Q: The target is a VTC domain protein from Eubacteriales, possibly a single domain of it: MAAELQVRRYEEKYLLAPAQAAALGQLLDGVLPRDKYSAEGAYFIRSLYFDTPGNGDYQDKLLGVSERRKLRLRLYDLQTAQLKLEIKAKRAKTSHKQSVLLDRDAAQALIAGDAAPLLAGGPAARAAYALMQGESRIPAALIDYERTAWVFPVGRARITLDSHVRASKSQSLFADDVPMVEVLAPKTILEIKYDQPLPPWLGRMLSSIPGTPLSVSKYALARATLY

The starting design is a 91-residue minibinder: MNLKAYLFKVGVKTPSNFTQKLLLEKDGEIIEAFELVWEDLEQKSKKLDEEKAEEVKKLIEENPEKTVVIGSLSEEEFEEFIKLYVKVEED

Predicted complex (target, then binder):
């Protein structure tokens, strides 16, 4: 079983029209560096979300339950040897993320309903095992998008623009020919993640391009579109 | 009091590896200017002399569409901006 990572952060999300996203990207490029994955442009993200057969995680989001969980496999390159299984727990404005690094064979086992690869791991892998086996989570939605990210070291702030959000019912995580349905075209999602409050000047800069607050996740949007 | 910071990119290799010119003004007068070099989230700064600072001001005035202005700063915000944004080289 691969390495584990635990991260706690505050998050805010907004919808931007194409012109707003372009303007904000230009402002951020003038002030902040991009992260290394964005150095050559927006980078690809694919996520396969799991849910219970009764769509419990989706329903919890729709009903506005204060404490929610998401379980997903995530990769940045279809040829990768390793990828992350992530548990994301949300409560109000904060989130807590645990990650387990898996090889391709372990990921395929999970997709097929076999969580045994998780038994050899640490606390995060055991938590994922409980969600997979104890609550019978199965693949529910495959979501692709492109991300551009900027970093401000103070407060570990990370600002992202996620564009071209698209989804499929397919479980073919590593396939390059999955038919996709547009979820948010032409809108872009602005996400702001931080550990400490942003400096007021940065907050004013971000607010100068007034996005529409977004309370729903990419998963919820994909489910609404696909089903 | 009208405190402003102007940022202008030069020498862009990638969005993570570039050089910026920073001009700091108080009531339209140049206070300081810097050259900021970013390499994979690390920054080094070099203070520019008066001649080079005037060149930066001219460059900014000629290229407003490429310039980011951070204005209407209080003295506290201005000091915080410099402290947090400009990482002075420690040689």
């Amino acid at each position: 079983m691969a390495a584990e990572l635990q991260v706690r952060r505050y998050e805010e999300k907004y919808l931007l029209a194409p012109a707003q996203a372009a303007a904000l990207g230009q402002l951020l490029d003038g002030v902040l560096p991009r992260d290394k994955y964005s150095a050559e442009g927006a980078y690809f993200i694919r996520s396969l979300y799991f849910d219970t057969p009764g769509n419990g995680d989706y329903q919890d989001k729709l009903l506005g339950v204060s404490e929610r969980r998401k379980l997903r496999l995530r990769l940045y390159d279809l040829q990768t040897a390793q990828l992350k299984l992530e548990i994301k727990a949300k409560r109000a404005k904060t989130s807590h993320k645990q990650s387990v690094l898996l090889d391709r064979d372990a990921a395929q086992a999970l997709i097929a309903g076999d969580a045994a690869p998780l038994l050899a791991g640490g606390p995060a892998a055991r938590a994922a095992y409980a969600l997979m086996q104890g609550e019978s989570r199965i693949p529910a939605a495959l979501i692709d998008y492109e991300r551009t990210a900027w970093v401000f070291p103070v407060g570990r702030a990370r600002i992202t623009l996620d564009s071209h959000v698209r989804a499929s019912k397919s479980q073919s995580l590593f396939a390059d020919d999955v038919p996709m349905v547009e979820v948010l075209a032409p809108k872009t999602i602005l996400e702001i993640k931080y550990d400490q409050p942003l400096p007021p000047w940065l907050g004013r800069m971000l607010s100068s391009i007034p996005g529409t607050p977004l309370s729903v996740s990419k998963y919820a949007l994909a489910r609404a579109t696909l089903y | 009091m009208n405190l402003k910071a102007y940022l202008f990119k030069v020498g862009v290799k990638t969005p993570s590896n570039f050089t910026q010119k920073l001009l700091l003004e108080k009531d339209g007068e140049i206070i300081e200017a810097f050259e900021l070099v970013w390499e994979d989230l690390e920054q080094k700064s070099k203070k520019l002399d008066e001649e080079k600072a005037e060149e930066v001001k001219k460059l900014i005035e000629e290229n407003p569409e490429k310039t980011v202005v951070i204005g209407s700063l209080s003295e506290e915000e201005f000091e915080e901006f410099i402290k947090l944004y400009v990482k002075v080289e420690e040689d």

Where do they meet?

A: The site spans the target's helix and loop residues from D29 to E40, a strand and loop at V151 to V154, and helical P200, W201 and R204. All structures and effects here are a model's predictions, plausible but untested.

Q: With the start as the baseline, what does E80->R do? In the binder's second helix, E80 only grazes target P200.

A: Binding is expected to be about the same, so the baseline stays. R80 makes no lasting contact, suggesting that charge matters little here.

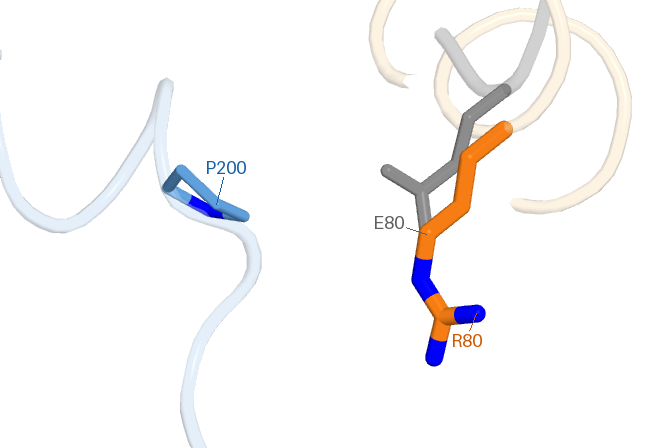
E80->R near target P200, with the old side chain gray, the new one orange and target residues blue. Here and below, any dashes link polar atoms that lie close in one sampled model; the discussion ignores those that don't recur across predictions.

Q: What about F18->M + Q20->W + I70->L? These strand residues respectively rest on target P33, hydrogen-bond to G30's backbone and lie against W201.

A: This candidate is expected to be a weaker binder and is dropped. It has no reliable placement on the target, and the three effects cannot be separated.

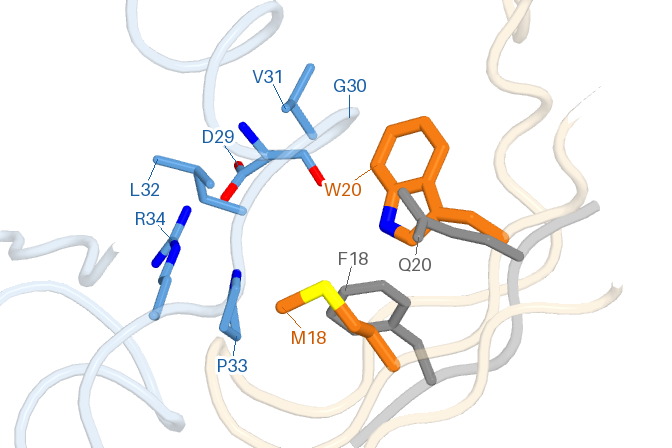
Q20->W and F18->M overlaid on the baseline pose, beside target D29 to R34.

Q: Y85, in the second helix, hydrogen-bonds to target V31's backbone and contacts V31 and F152. How does Y85->L fare?

A: Predicted binding is essentially unchanged, and Y85 stays. Leucine loses the hydrogen bond and just brushes F152. Binder F18 and W38 gain contacts with target L32 and P153, which may compensate.

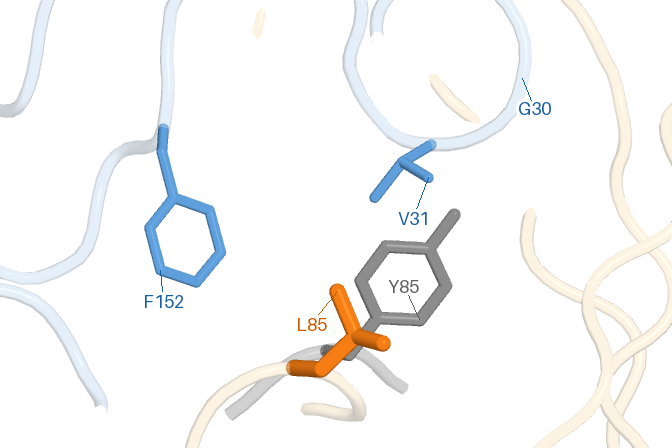
Y85->L beside target G30, V31 and F152.

Q: And Q20->W + E80->R + Y85->F? Q20 and Y85 bond to the target's backbone at G30 and V31, while E80 skims P200.

A: A weaker binder is expected, with no dependable pose, so it is set aside. E80->R was neutral alone, and Q20->W appears in both weaker candidates so far. The bulky tryptophan is therefore a suspect, though never isolated.

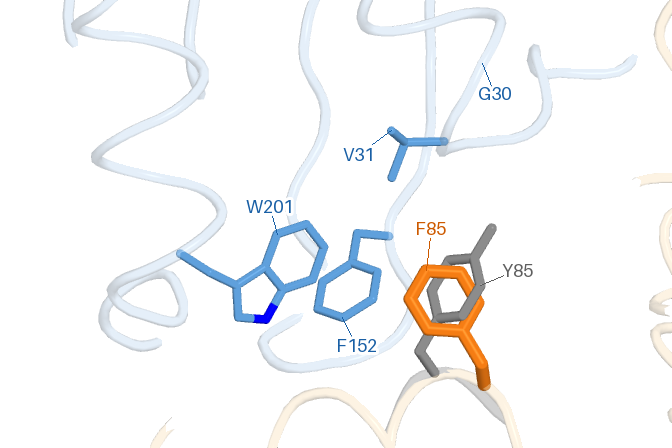
Y85->F overlaid on the baseline pose, near target V31, F152 and W201.

Q: Binder F81, also in that helix, lies against target W201. What happens with F81->T?

A: The candidate is expected to bind about as well, and the baseline holds. Threonine hardly reaches W201, while binder E77, F18 and W38 pick up target P200, L32 and P153. The ring seems dispensable.

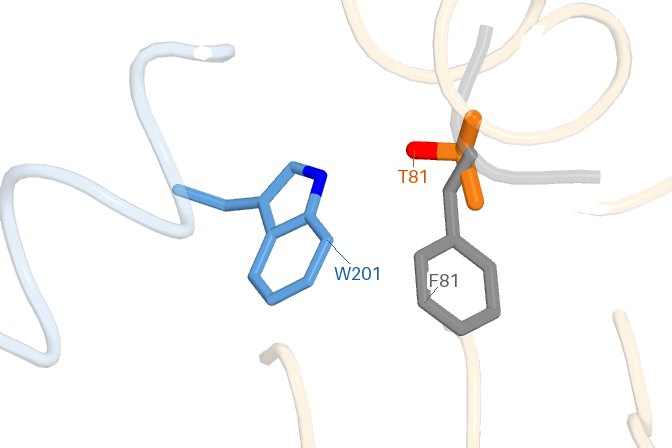
F81->T beside target W201.

Q: How about L7->V + Q20->E + L41->F? L7, on the first strand, touches target V31, Q20 bonds to G30, and loop residue L41 sits against P33 and V151.

A: It is expected to be a weaker binder and is not kept. Its docking is uncertain, so the contacts cannot say which replacement matters.

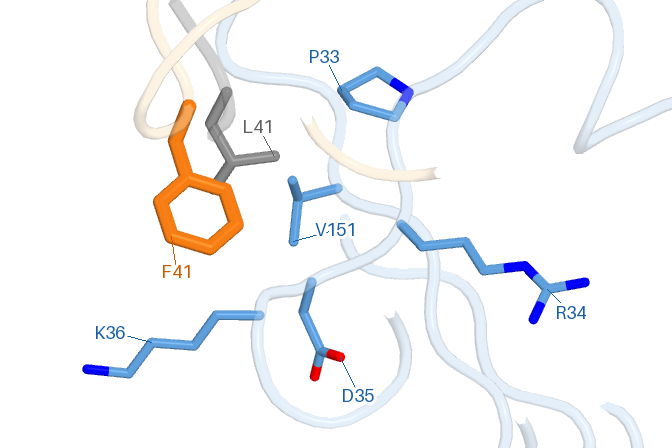
L41->F near target P33, D35 and V151.

Q: G71, on the binder's fifth strand, makes only glancing contact with target R204. What does G71->D do?

A: This one is expected to be a stronger binder and becomes the baseline. D71 still only grazes R204, so contacts don't explain the gain. Attraction to the arginine's positive charge, or a strand less flexible without glycine, might contribute.

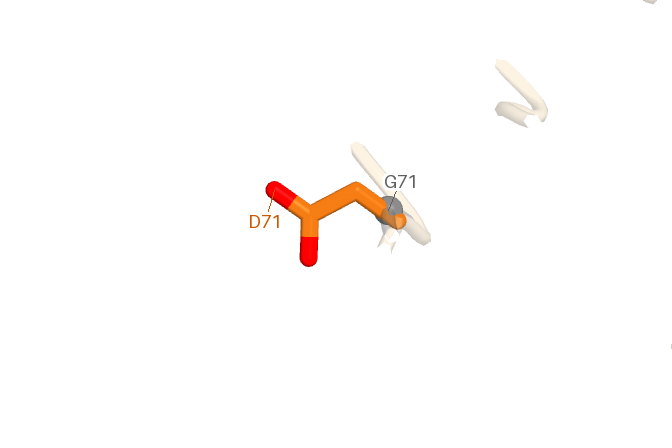
G71->D, with no target residue close enough to be drawn.

Q: On the third strand, binder W38 rests on target P33. What of W38->Y?

A: Expect a weaker binder, so W38 remains. Tyrosine touches both P33 and P153 of the target, but binder L41 trades P33 and V151 for D35. The smaller ring may rearrange this hydrophobic cluster unfavorably, despite new contacts elsewhere.

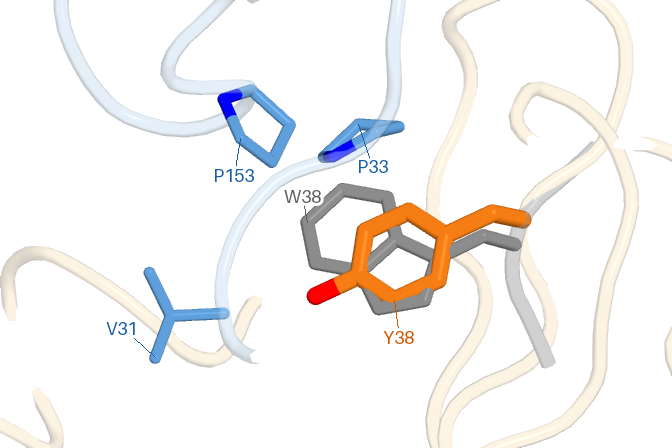
W38->Y beside target V31, P33 and P153.

Q: What about S16->D + F18->Y + E90->D? Loop residue S16 hydrogen-bonds to the backbone of target R34 and D35, F18 meets P33, and E90 has no regular partner.

A: The candidate is expected to be a much weaker binder and is discarded. No trustworthy pose emerges. An aspartate near target D35 could be repelled, but that is conjecture with three changes together.

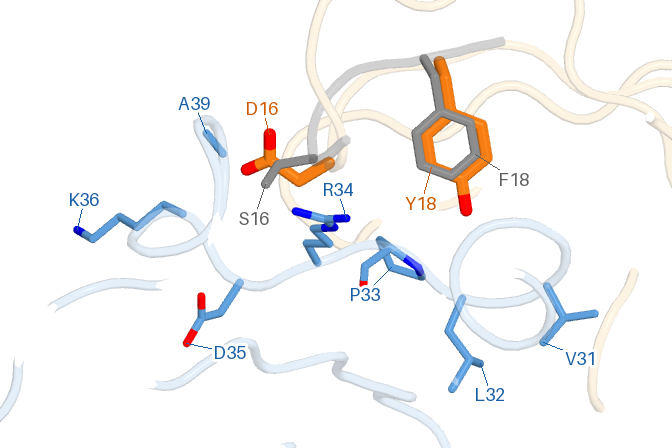
S16->D and F18->Y near target P33, R34 and D35.

Q: And L7->M + K9->T + S16->W? On the first strand, L7 contacts target V31 and K9 bonds to D29's backbone. S16 holds the backbone at R34 and D35.

A: A far weaker binder is expected, without a settled pose, and the baseline stands. Tryptophan may be too large for the serine's place, although the other replacements could also be responsible.

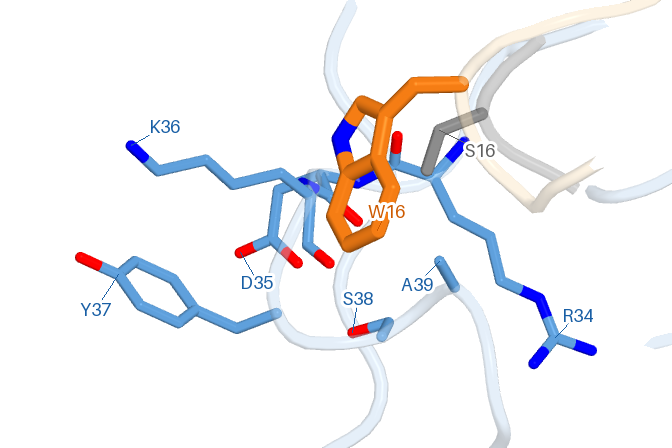
S16->W overlaid on the baseline pose, beside target R34 to A39.

Q: How does L41->Y fare alone, given leucine's contacts with target P33 and V151?

A: It is expected to be a weaker binder, so leucine stays. Tyrosine keeps V151, reaches D35 and K36, and hydrogen-bonds to K36's backbone, but leaves P33. The new polar contact apparently does not repay the lost hydrophobic fit.

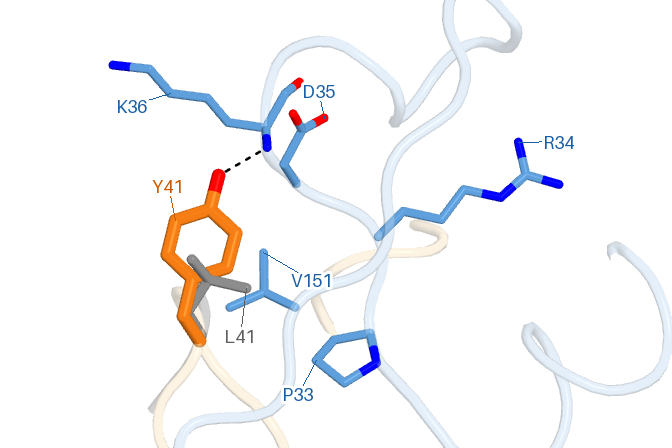
L41->Y among target P33, D35, K36 and V151.

Q: S72, on the fifth strand, just brushes target R204. What follows from S72->F?

A: A stronger binder is expected, and it becomes the baseline. F72 settles against target W201. Binder D71's backbone now hydrogen-bonds to R204, L73 leans on R204, and E77 bonds to W201's backbone. The ring probably draws this edge closer by covering the tryptophan, outweighing the loss of S16's hydrogen bonds.

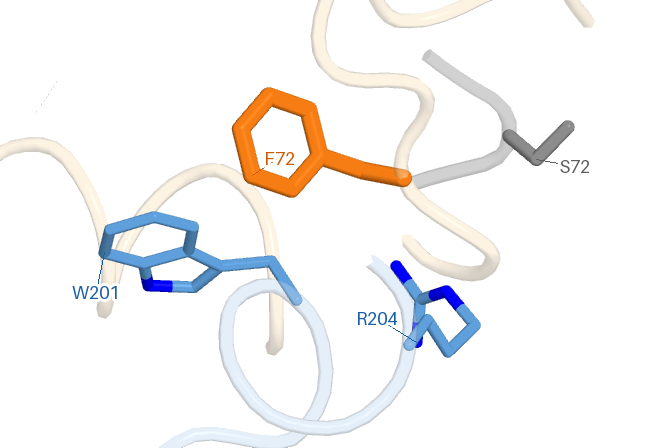
S72->F beside target W201 and R204.

Q: Binder F81 also contacts target W201. What does F81->Y do?

A: This candidate is expected to be a much weaker binder and is dropped. Y81 still meets W201, so contacts offer no explanation. Since smaller, polar threonine was tolerated on an earlier baseline, the trouble may be room for a hydroxyl at the ring's tip.

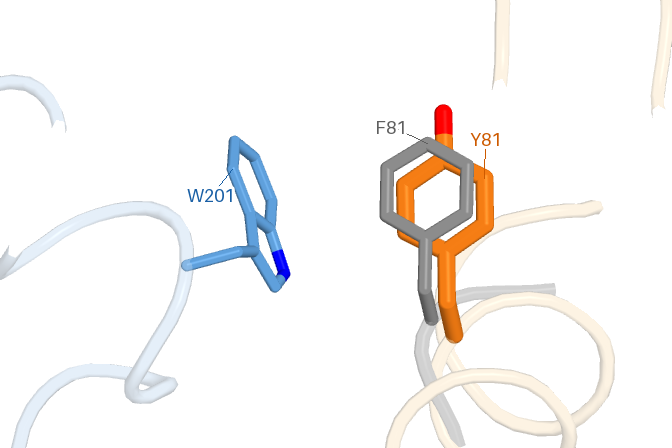
F81->Y beside target W201.

Q: What about T14->N + L24->V + V68->A? Loop residue T14 skims target A39, L24 on the second strand has no lasting contact, and V68 on the fifth touches G30 and V31.

A: Together they are expected to give a stronger binder, and all enter the baseline. N14 rests on target A39, V24 stays off the interface, and A68 keeps only G30. Binder I70 exchanges target M205 for V31, Y85 loses W201, and S16 regains its hydrogen bonds. A smaller residue at 68 may allow closer seating, but no replacement can be credited alone.

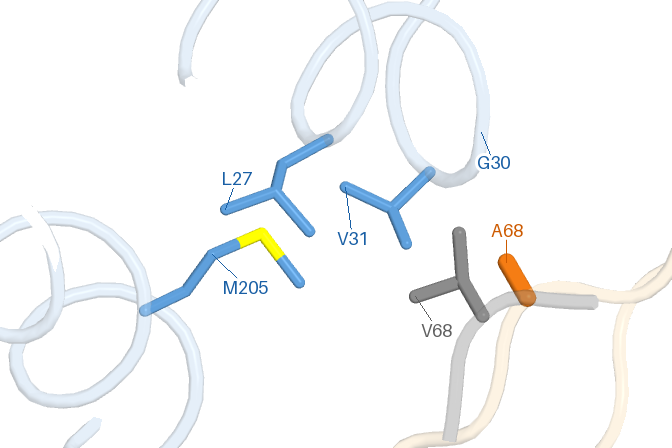
V68->A near target L27, G30, V31 and M205.

Q: And P15->E + F18->Q + F72->D? Loop residue P15 makes a backbone-to-backbone hydrogen bond with target R34 and lies against R34 and A39. F18 covers P33, and F72 covers W201.

A: Expect a far weaker binder, which is not kept. Its placement is unreliable, plausibly because three nonpolar contact residues turn polar at once.

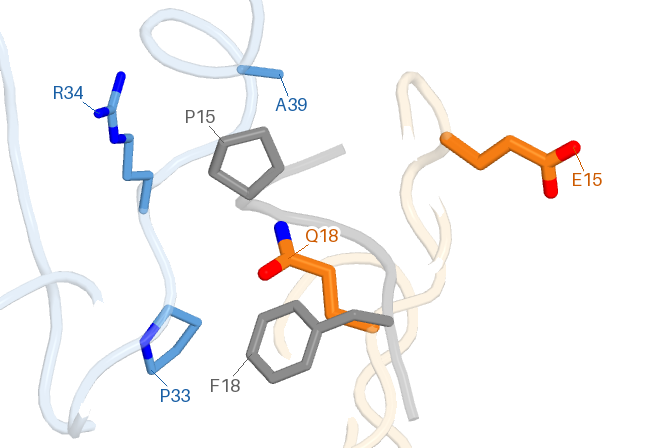
P15->E and F18->Q overlaid on the baseline pose, near target P33, R34 and A39.

Q: How does K9->H + P15->L + F72->Q fare? The old residues engage target D29's backbone, R34 and A39, and W201, respectively.

A: It is expected to be a much weaker binder, leaving the baseline in place. The binder shifts, none of the new residues holds a contact, and the links from binder D71, L73 and E77 that arrived with F72 disappear. Losing that ring and the proline's rigidity may both contribute.

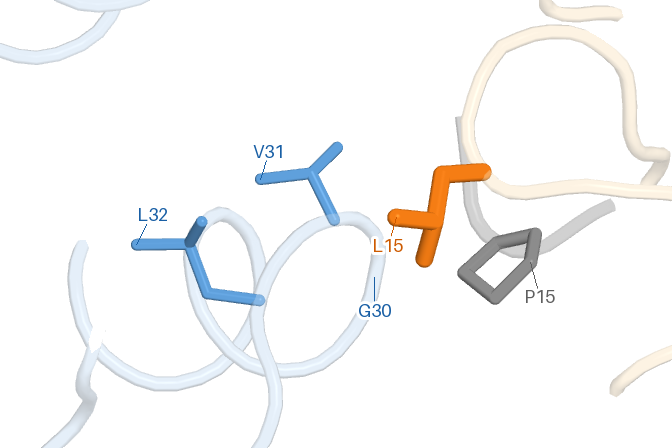
P15->L with the baseline binder overlaid on the candidate's pose, near target G30, V31 and L32.

Q: Which design is best overall?

A: The one carrying T14->N + L24->V + V68->A + G71->D + S72->F. It is expected to be a far stronger binder than the start, with a confidently predicted interface.

Its sequence is: MNLKAYLFKVGVKNPSNFTQKLLVEKDGEIIEAFELVWEDLEQKSKKLDEEKAEEVKKLIEENPEKTAVIDFLSEEEFEEFIKLYVKVEED

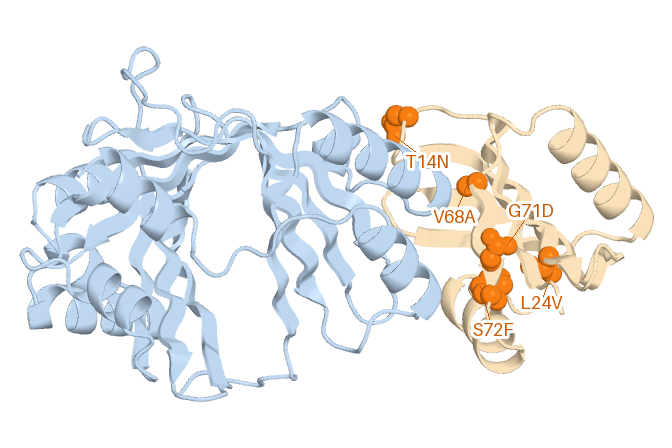
The final complex, with the target pale blue, the binder pale orange and side chains that differ from the start as orange spheres.

Q: What does this target want from a binder?

A: The predictions favor hydrophobic cover on two patches. Around target W201, they favor an aromatic ring at binder position 72, alongside I70 and F81. Neighboring R204 takes a salt bridge from binder E77, and aspartate is preferred to glycine at 71. Around target P33, they favor keeping binder F18, the large W38 and the aliphatic L41.

The binder's K9, P15, S16 and Y85 hydrogen-bond to the target's backbone between D29 and D35. The first three were only changed in combinations, so keeping them is prudent rather than proven, as is keeping N14 and the small A68. Positions 80 and 85 each tolerate the single replacement tried, and 81 accepts threonine.

The predictions argue against tyrosine at 38, 41 or 81 and, less certainly, against bulk at 16 or 20 and polar residues in place of the rings at 18 and 72.